Substitutions in a minibinder against a viral glutaredoxin-domain protein

Target, a glutaredoxin domain-containing protein from a viral metagenome: MDYLQPMDGIYTIYTRSGCSYCKMVMELLKHENPAVDEVCCDEYIAHSKPQFFQFIKQIAGKEHKTFPVVFLDREFIGGYTETKAFLEYLDTLPKS

Starting design, an 89-residue minibinder: NKNLSKKEKKAALRKKIKKKQKKALKKTKKLLKKMLKSKSKRRKRRLRKKIIRIVLRPMRAVPEDDEPLAMAFMAQLIAQARALVAAHN

The site centred on the target's helical residues T81 to T92, including the aromatics F86 and Y89. Around them lay a strand carrying E75 and I77, a loop from G61 to T66, and the tail from L93 to S96. The binder's first helix met the tail, its second ran from the tail to the strand, its loop met the target's loop, and its third helix lay along the target's helix.

All structures and binding outcomes here were computed, and none was measured. Each step changed the binder and was compared with the running best, initially the starting design.

Step 1. L32F enlarged a first-helix leucine that rested against the target's L93 and P94. Introduced into the running best, it produced no net change in predicted binding and was not kept. The phenylalanine retained those partners and reached the target's T92, suggesting room for a ring but little reward for it.

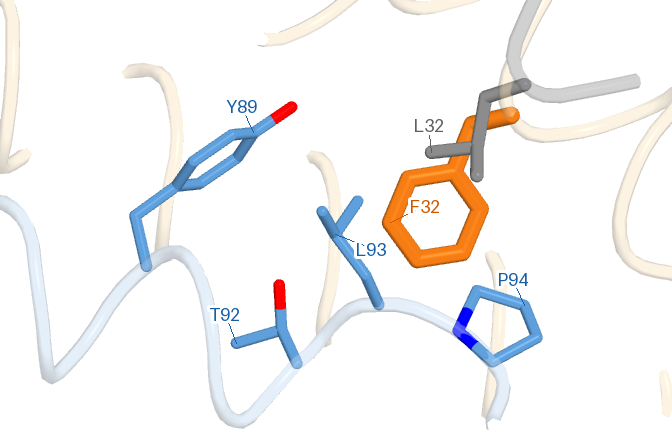
L32F near the target's T92, L93 and P94, with the old side chain gray, the new one orange and target residues blue. Dashes in these pictures mark polar contacts in a single prediction; the text counts only contacts that most of the models share.

Step 2. I52K, V62I and M71Q came together. In the second helix, I52 touched the target's F86 and L90; in the loop, V62 made a backbone hydrogen bond to the target's K62; in the third helix, M71 lay against the target's T81, E82 and A85. The variant showed greatly reduced predicted binding and was dropped. I62 kept the bond, but Q71 had no stable contact and K52 sat among the target's L72, F86 and L90. A charge in hydrophobic surroundings and the lost methionine packing were both plausible costs.

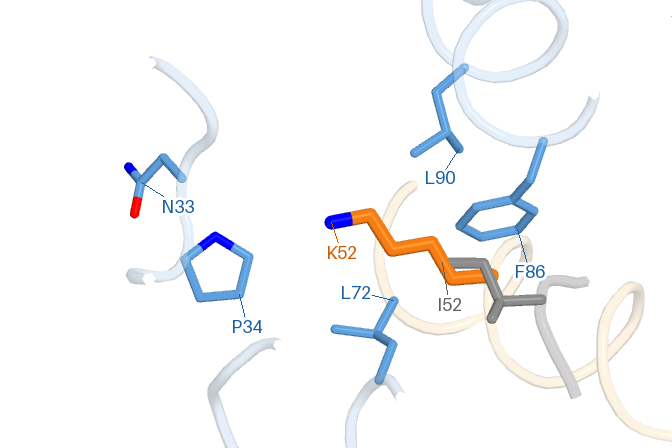
I52K with the target's L72, F86 and L90.

Step 3. L36K, P63I and M71F altered a first-helix leucine against the target's P94, a loop proline grazing the target's K62, and the methionine over the target's T81, E82 and A85. With these in the binder, predicted affinity fell sharply, and the set was discarded. The complex could not be modelled reliably, so no new contacts were available to explain the loss.

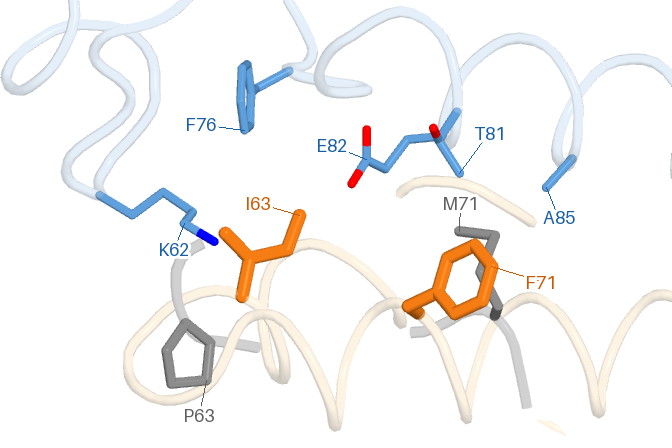
M71F and P63I with the target's K62, T81, E82 and A85.

Step 4. K41F, L56F and M59Y put aromatics into the second helix. K41 had touched the target's S96, L56 its E75, I77 and F86, and M59 its E82. Together they produced a large predicted loss in binding and were rejected. The rings kept the old partners, and Y59 added packing and a hydrogen bond to the backbone of the target's I77. These contacts did not explain the loss, though crowding was possible.

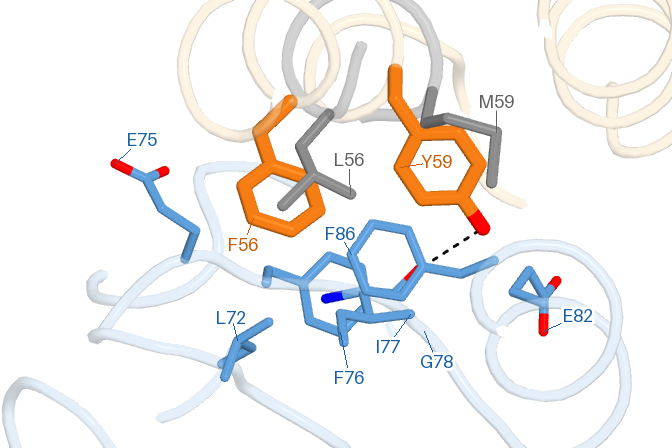
L56F and M59Y with the target's E75, I77, E82 and F86.

Step 5. K49R, R60H and E64D were combined. In the second helix, K49 had no lasting contact and R60 formed a salt bridge with the target's E75; the loop's E64 touched the target's H64 and hydrogen-bonded to its T66. The variant showed reduced predicted binding and was set aside. R49 stayed unengaged, H60 bonded to the backbone of the target's F76, and the shorter D64 turned to the target's K62 and H64. The new interactions may have been poorer than those surrendered.

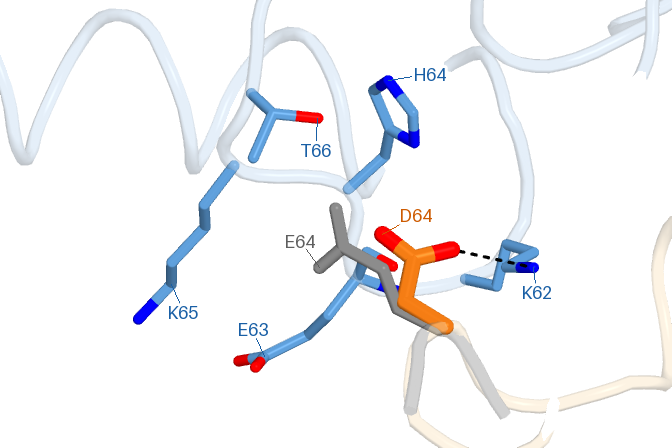
E64D with the target's K62, H64 and T66.

Step 6. P63A, E67R and L77F changed the proline beside the target's K62 and two third-helix residues. E67 hydrogen-bonded to the target's T81 near the like-charged E82, and L77 leaned on the target's Y89. Predicted affinity held, and the running best stayed. A63 still grazed K62 and F77 still met Y89. R67 gained a salt bridge to E82 but lost the T81 hydrogen bond, perhaps an even trade.

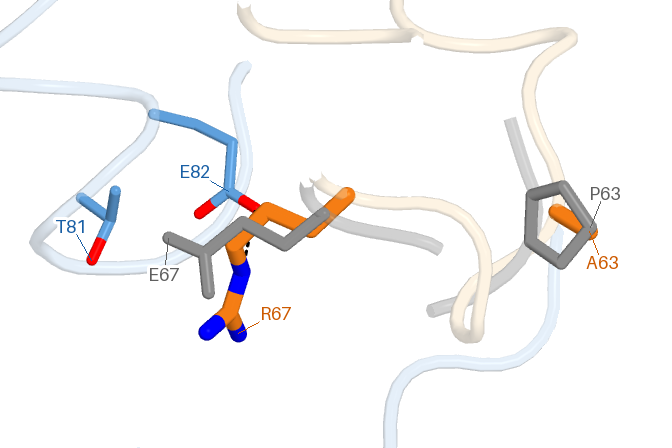
E67R and P63A with the target's T81 and E82.

Step 7. M35Y, V62E and P63Q replaced a first-helix methionine against the target's P94 and the two loop residues beside the target's K62. They produced a predicted loss in binding and were not retained. Y35 hydrogen-bonded to the backbone of P94, and Q63 made a backbone bond with the target's E63. However, E62 lost the backbone bond to K62, so a shifted loop may have contributed.

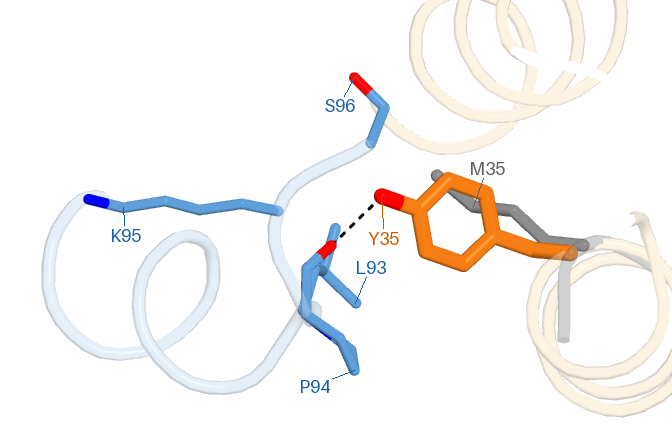
M35Y with the target's L93, P94, K95 and S96.

Step 8. R45L, L77M and R82K involved a second-helix arginine brushing the target's S96, the leucine on its Y89, and a third-helix arginine brushing its T92. The variant showed unchanged predicted binding and was not adopted. L45 and K82 settled more closely against their partners, while M77 kept Y89. Extra contact at these margins apparently mattered little.

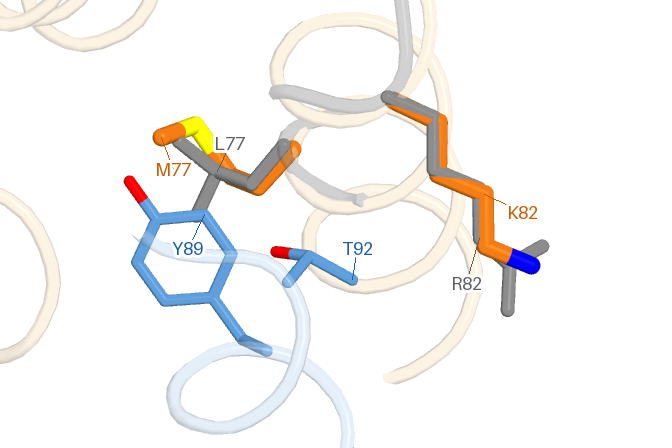
R82K and L77M with the target's Y89 and T92.

Step 9. L56M alone replaced the leucine bridging the target's E75, I77 and F86. Predicted affinity fell, and leucine stayed. Methionine still reached E75 and F86 but lost I77. The compact, branched leucine probably fitted this hydrophobic spot better than a flexible, unbranched chain.

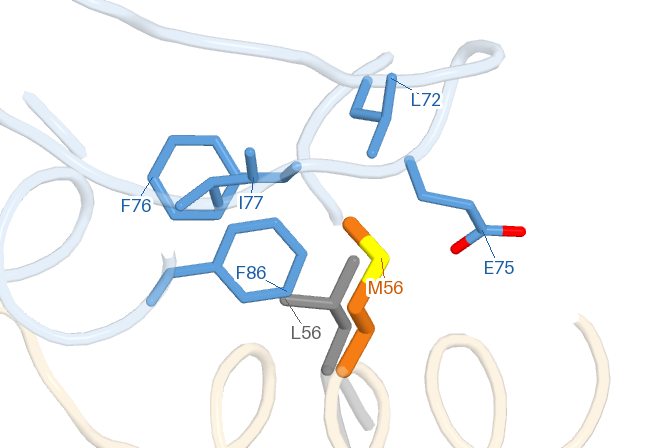
L56M with the target's E75, I77 and F86.

Step 10. K41Q removed the charge from a lysine touching the target's S96. It produced no net change in predicted binding and was not carried forward. Glutamine made the same contact, suggesting that charge was unimportant here.

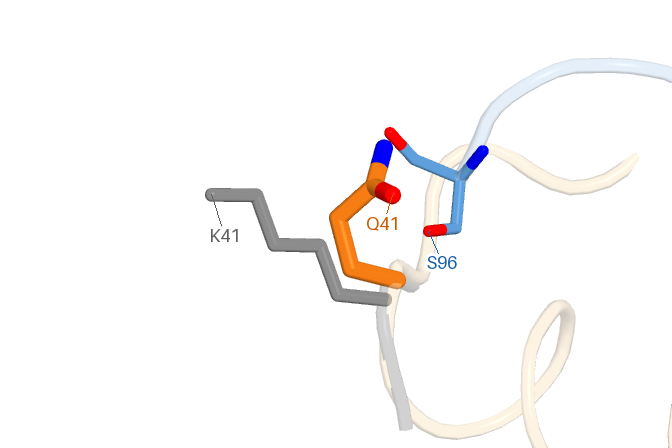
K41Q with the target's S96.

Step 11. E64K, L77I and V85A changed the glutamate contacting the target's H64 and T66, the leucine on its Y89, and a third-helix valine near its T92. The variant showed reduced predicted binding and was dropped. K64 only skimmed the target's K62 and E63, and A85 made no stable contact. The binder's I77 kept Y89, but its M74 lost that partner. Weaker loop anchoring or looser helix packing could have been responsible.

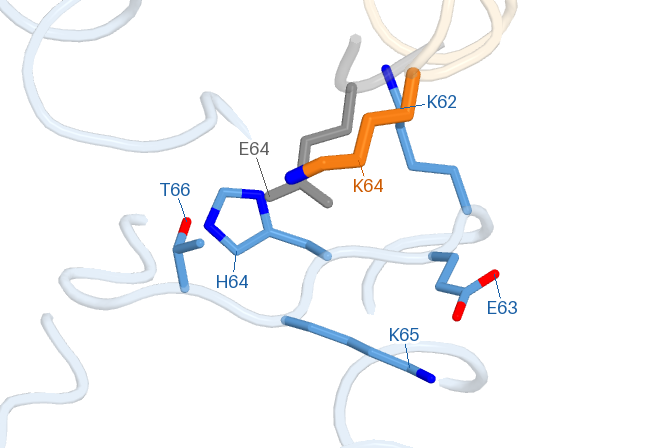
E64K with the target's K62, E63, H64 and T66.

Step 12. M59L, I78R and A81S replaced the methionine against the target's E82 and two third-helix residues: I78, against the target's E88 and Y89, and A81, just short of firm contact with its Y89 and T92. Predicted affinity rose, and all three entered the running best. L59 merely grazed the target's I77. R78 kept its predecessor's partners, reached T92 and formed a salt bridge with E88, while the small hydroxyl side chain of S81 hydrogen-bonded to both the side chain and backbone of T92. Better polar pairing at the end of the target's helix was a plausible cause, but no substitution was isolated.

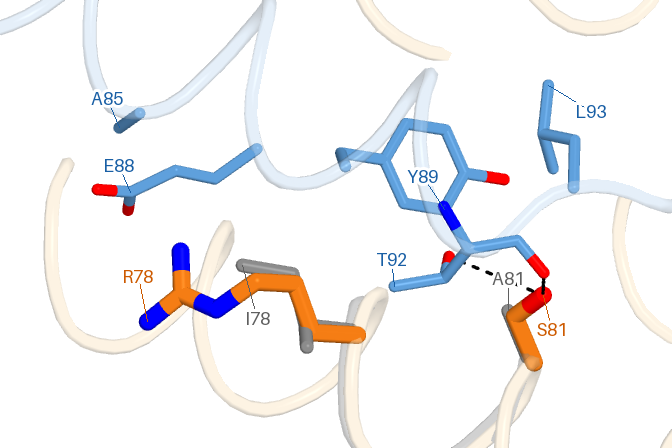
I78R and A81S with the target's E88, Y89 and T92.

Step 13. V62I, Q76K and R78I altered the valine bonded to the target's K62, a third-helix glutamine without stable contacts, and the arginine spanning the target's E88, Y89 and T92. They produced a predicted loss in binding and were rejected. I62 kept its backbone bond and K76 remained unengaged. I78 gave up the salt bridge and T92, though the loss could not be assigned to it alone.

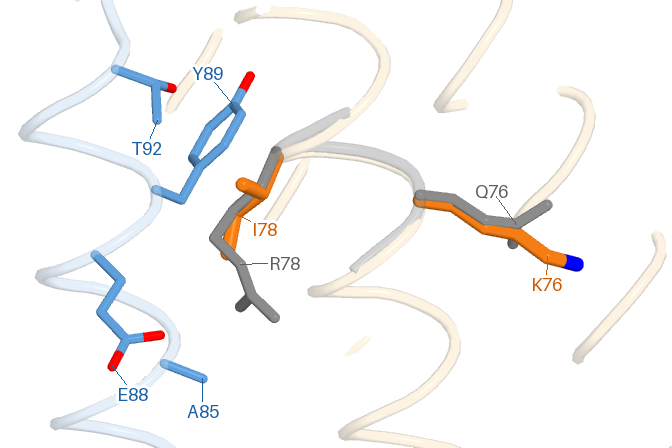
R78I and Q76K with the target's E88, Y89 and T92.

Step 14. E67Q neutralised the glutamate that hydrogen-bonded to the target's T81 near E82. The variant showed unchanged predicted binding, so glutamate remained. Q67 still touched T81 but hydrogen-bonded to E82 instead. As with arginine earlier, relieving the like-charge pairing seemed only to exchange one interaction for another.

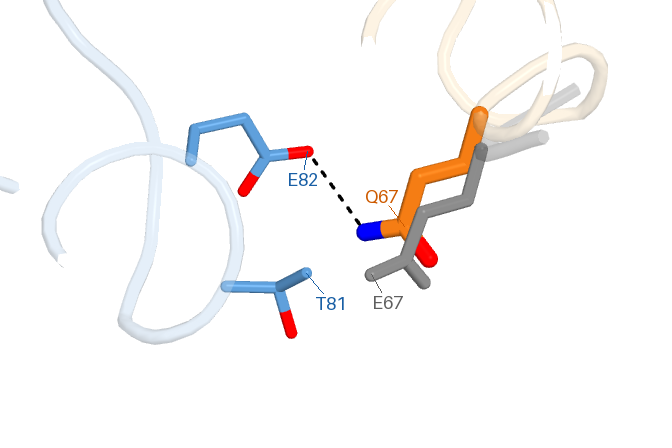
E67Q with the target's T81 and E82.

Step 15. P58A replaced a second-helix proline that had no stable contact with the target. Predicted affinity rose, and this variant became the running best. Alanine made no contact either, but neighbouring R57 gained a salt bridge to the target's E75, while R60 left the target's F76. Proline cannot donate a backbone hydrogen bond, so removing it probably let the helix settle and present its side chains better.

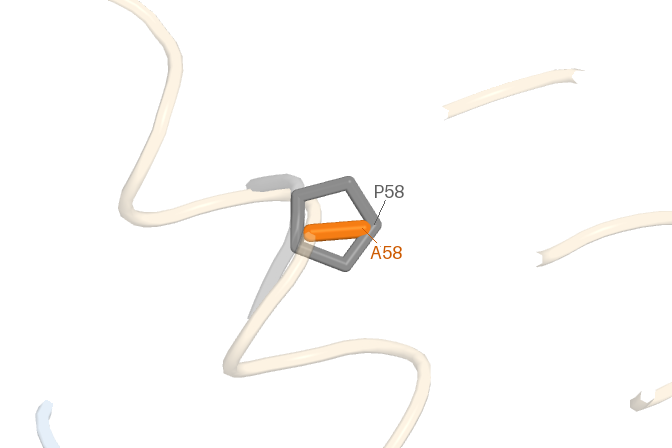
P58A, with no target residue close enough to be drawn.

Step 16. R78T shortened the arginine that lay across the target's Y89 and T92 and paired with its E88. It produced no net change in predicted binding, and arginine was retained. Threonine hardly reached these residues, while the binder's L32 and M74 regained the target's L93 and F86, respectively. The salt bridge thus appeared dispensable in this background.

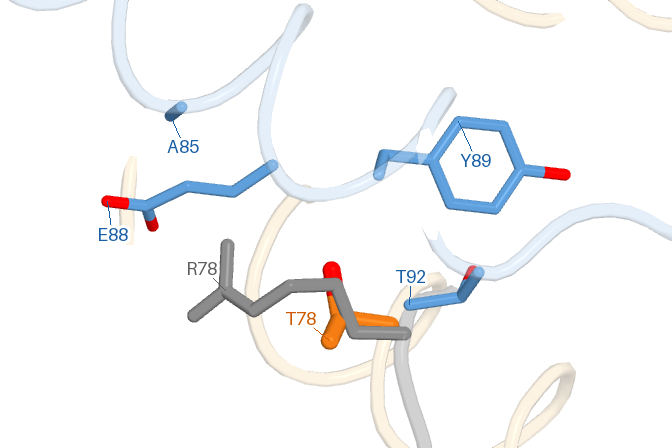
R78T with the target's E88, Y89 and T92.

Step 17. A61L, A72S and R78N changed alanines in the second and third helices, neither with stable contacts, and the arginine paired with the target's E88. The variant showed unchanged predicted binding and was not kept. L61 and S72 stayed unengaged, and N78 only brushed the target's E88, Y89 and T92. Again, a small polar residue seemed sufficient at 78.

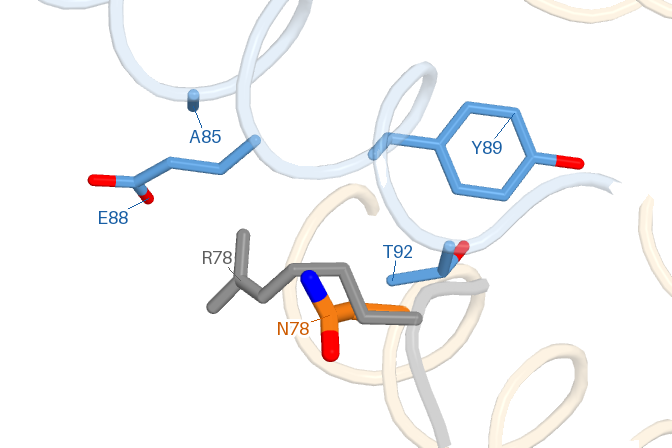
R78N with the target's E88, Y89 and T92.

Step 18. M35R put a charge in place of the methionine against the target's P94. Predicted affinity held, and the running best stood. R35 exchanged packing for a hydrogen bond to the backbone of P94, suggesting that the tail accepted either kind of contact.

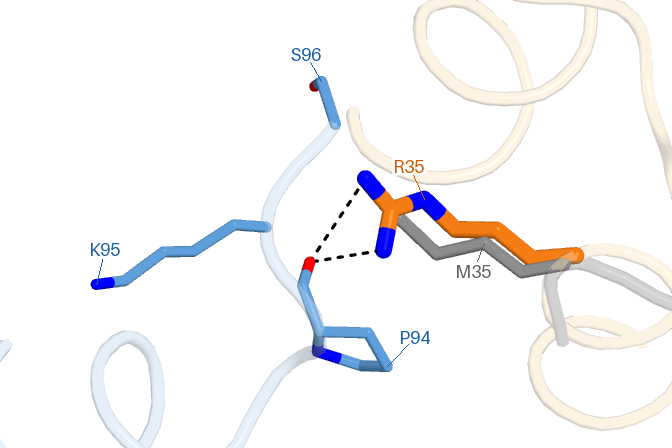
M35R with the target's P94, K95 and S96.

The overall best came from step 15 and carried P58A, M59L, I78R and A81S. It had a confidently modelled interface and was predicted to bind far better than the starting design.

Final design: NKNLSKKEKKAALRKKIKKKQKKALKKTKKLLKKMLKSKSKRRKRRLRKKIIRIVLRALRAVPEDDEPLAMAFMAQLRAQSRALVAAHN

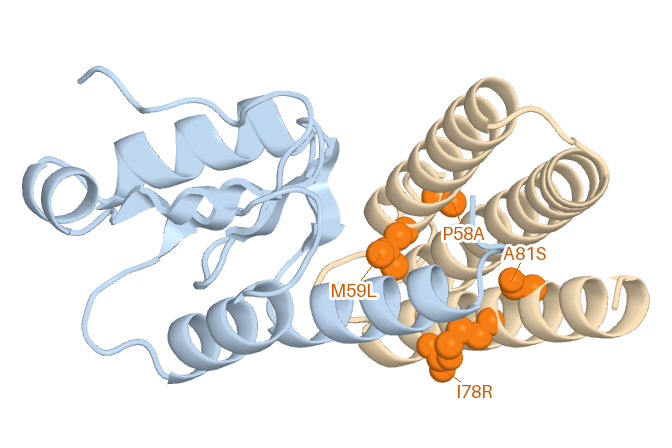
The final complex, with the target pale blue, the binder pale orange and side chains that differ from the start as orange spheres.

For this target, the predictions favor a hydrophobic centre: binder I52 and L56 against the target's F86, with I51, V55, M74 and L77 around its Y89 and M71 over its T81, E82 and A85. Leucine at 56 has the most direct support, since methionine alone lowered predicted binding. Lysine at 52, aromatics at 56 and 59, and replacements of M71 are best avoided, although each was tried only alongside other changes.

Around that centre, the predictions favor polar partners: binder R53 and R57 for the target's acidic D73 and E75, a small hydroxyl at 81 for its T92, and V62 and E64 to hold its loop. Position 78 accepts arginine, threonine or asparagine, and positions 32, 35, 41 and 67 tolerate some variation. The clearest single predicted gain came from alanine in place of proline at 58, so the helix carrying the contacts deserves as much attention as the contacts themselves.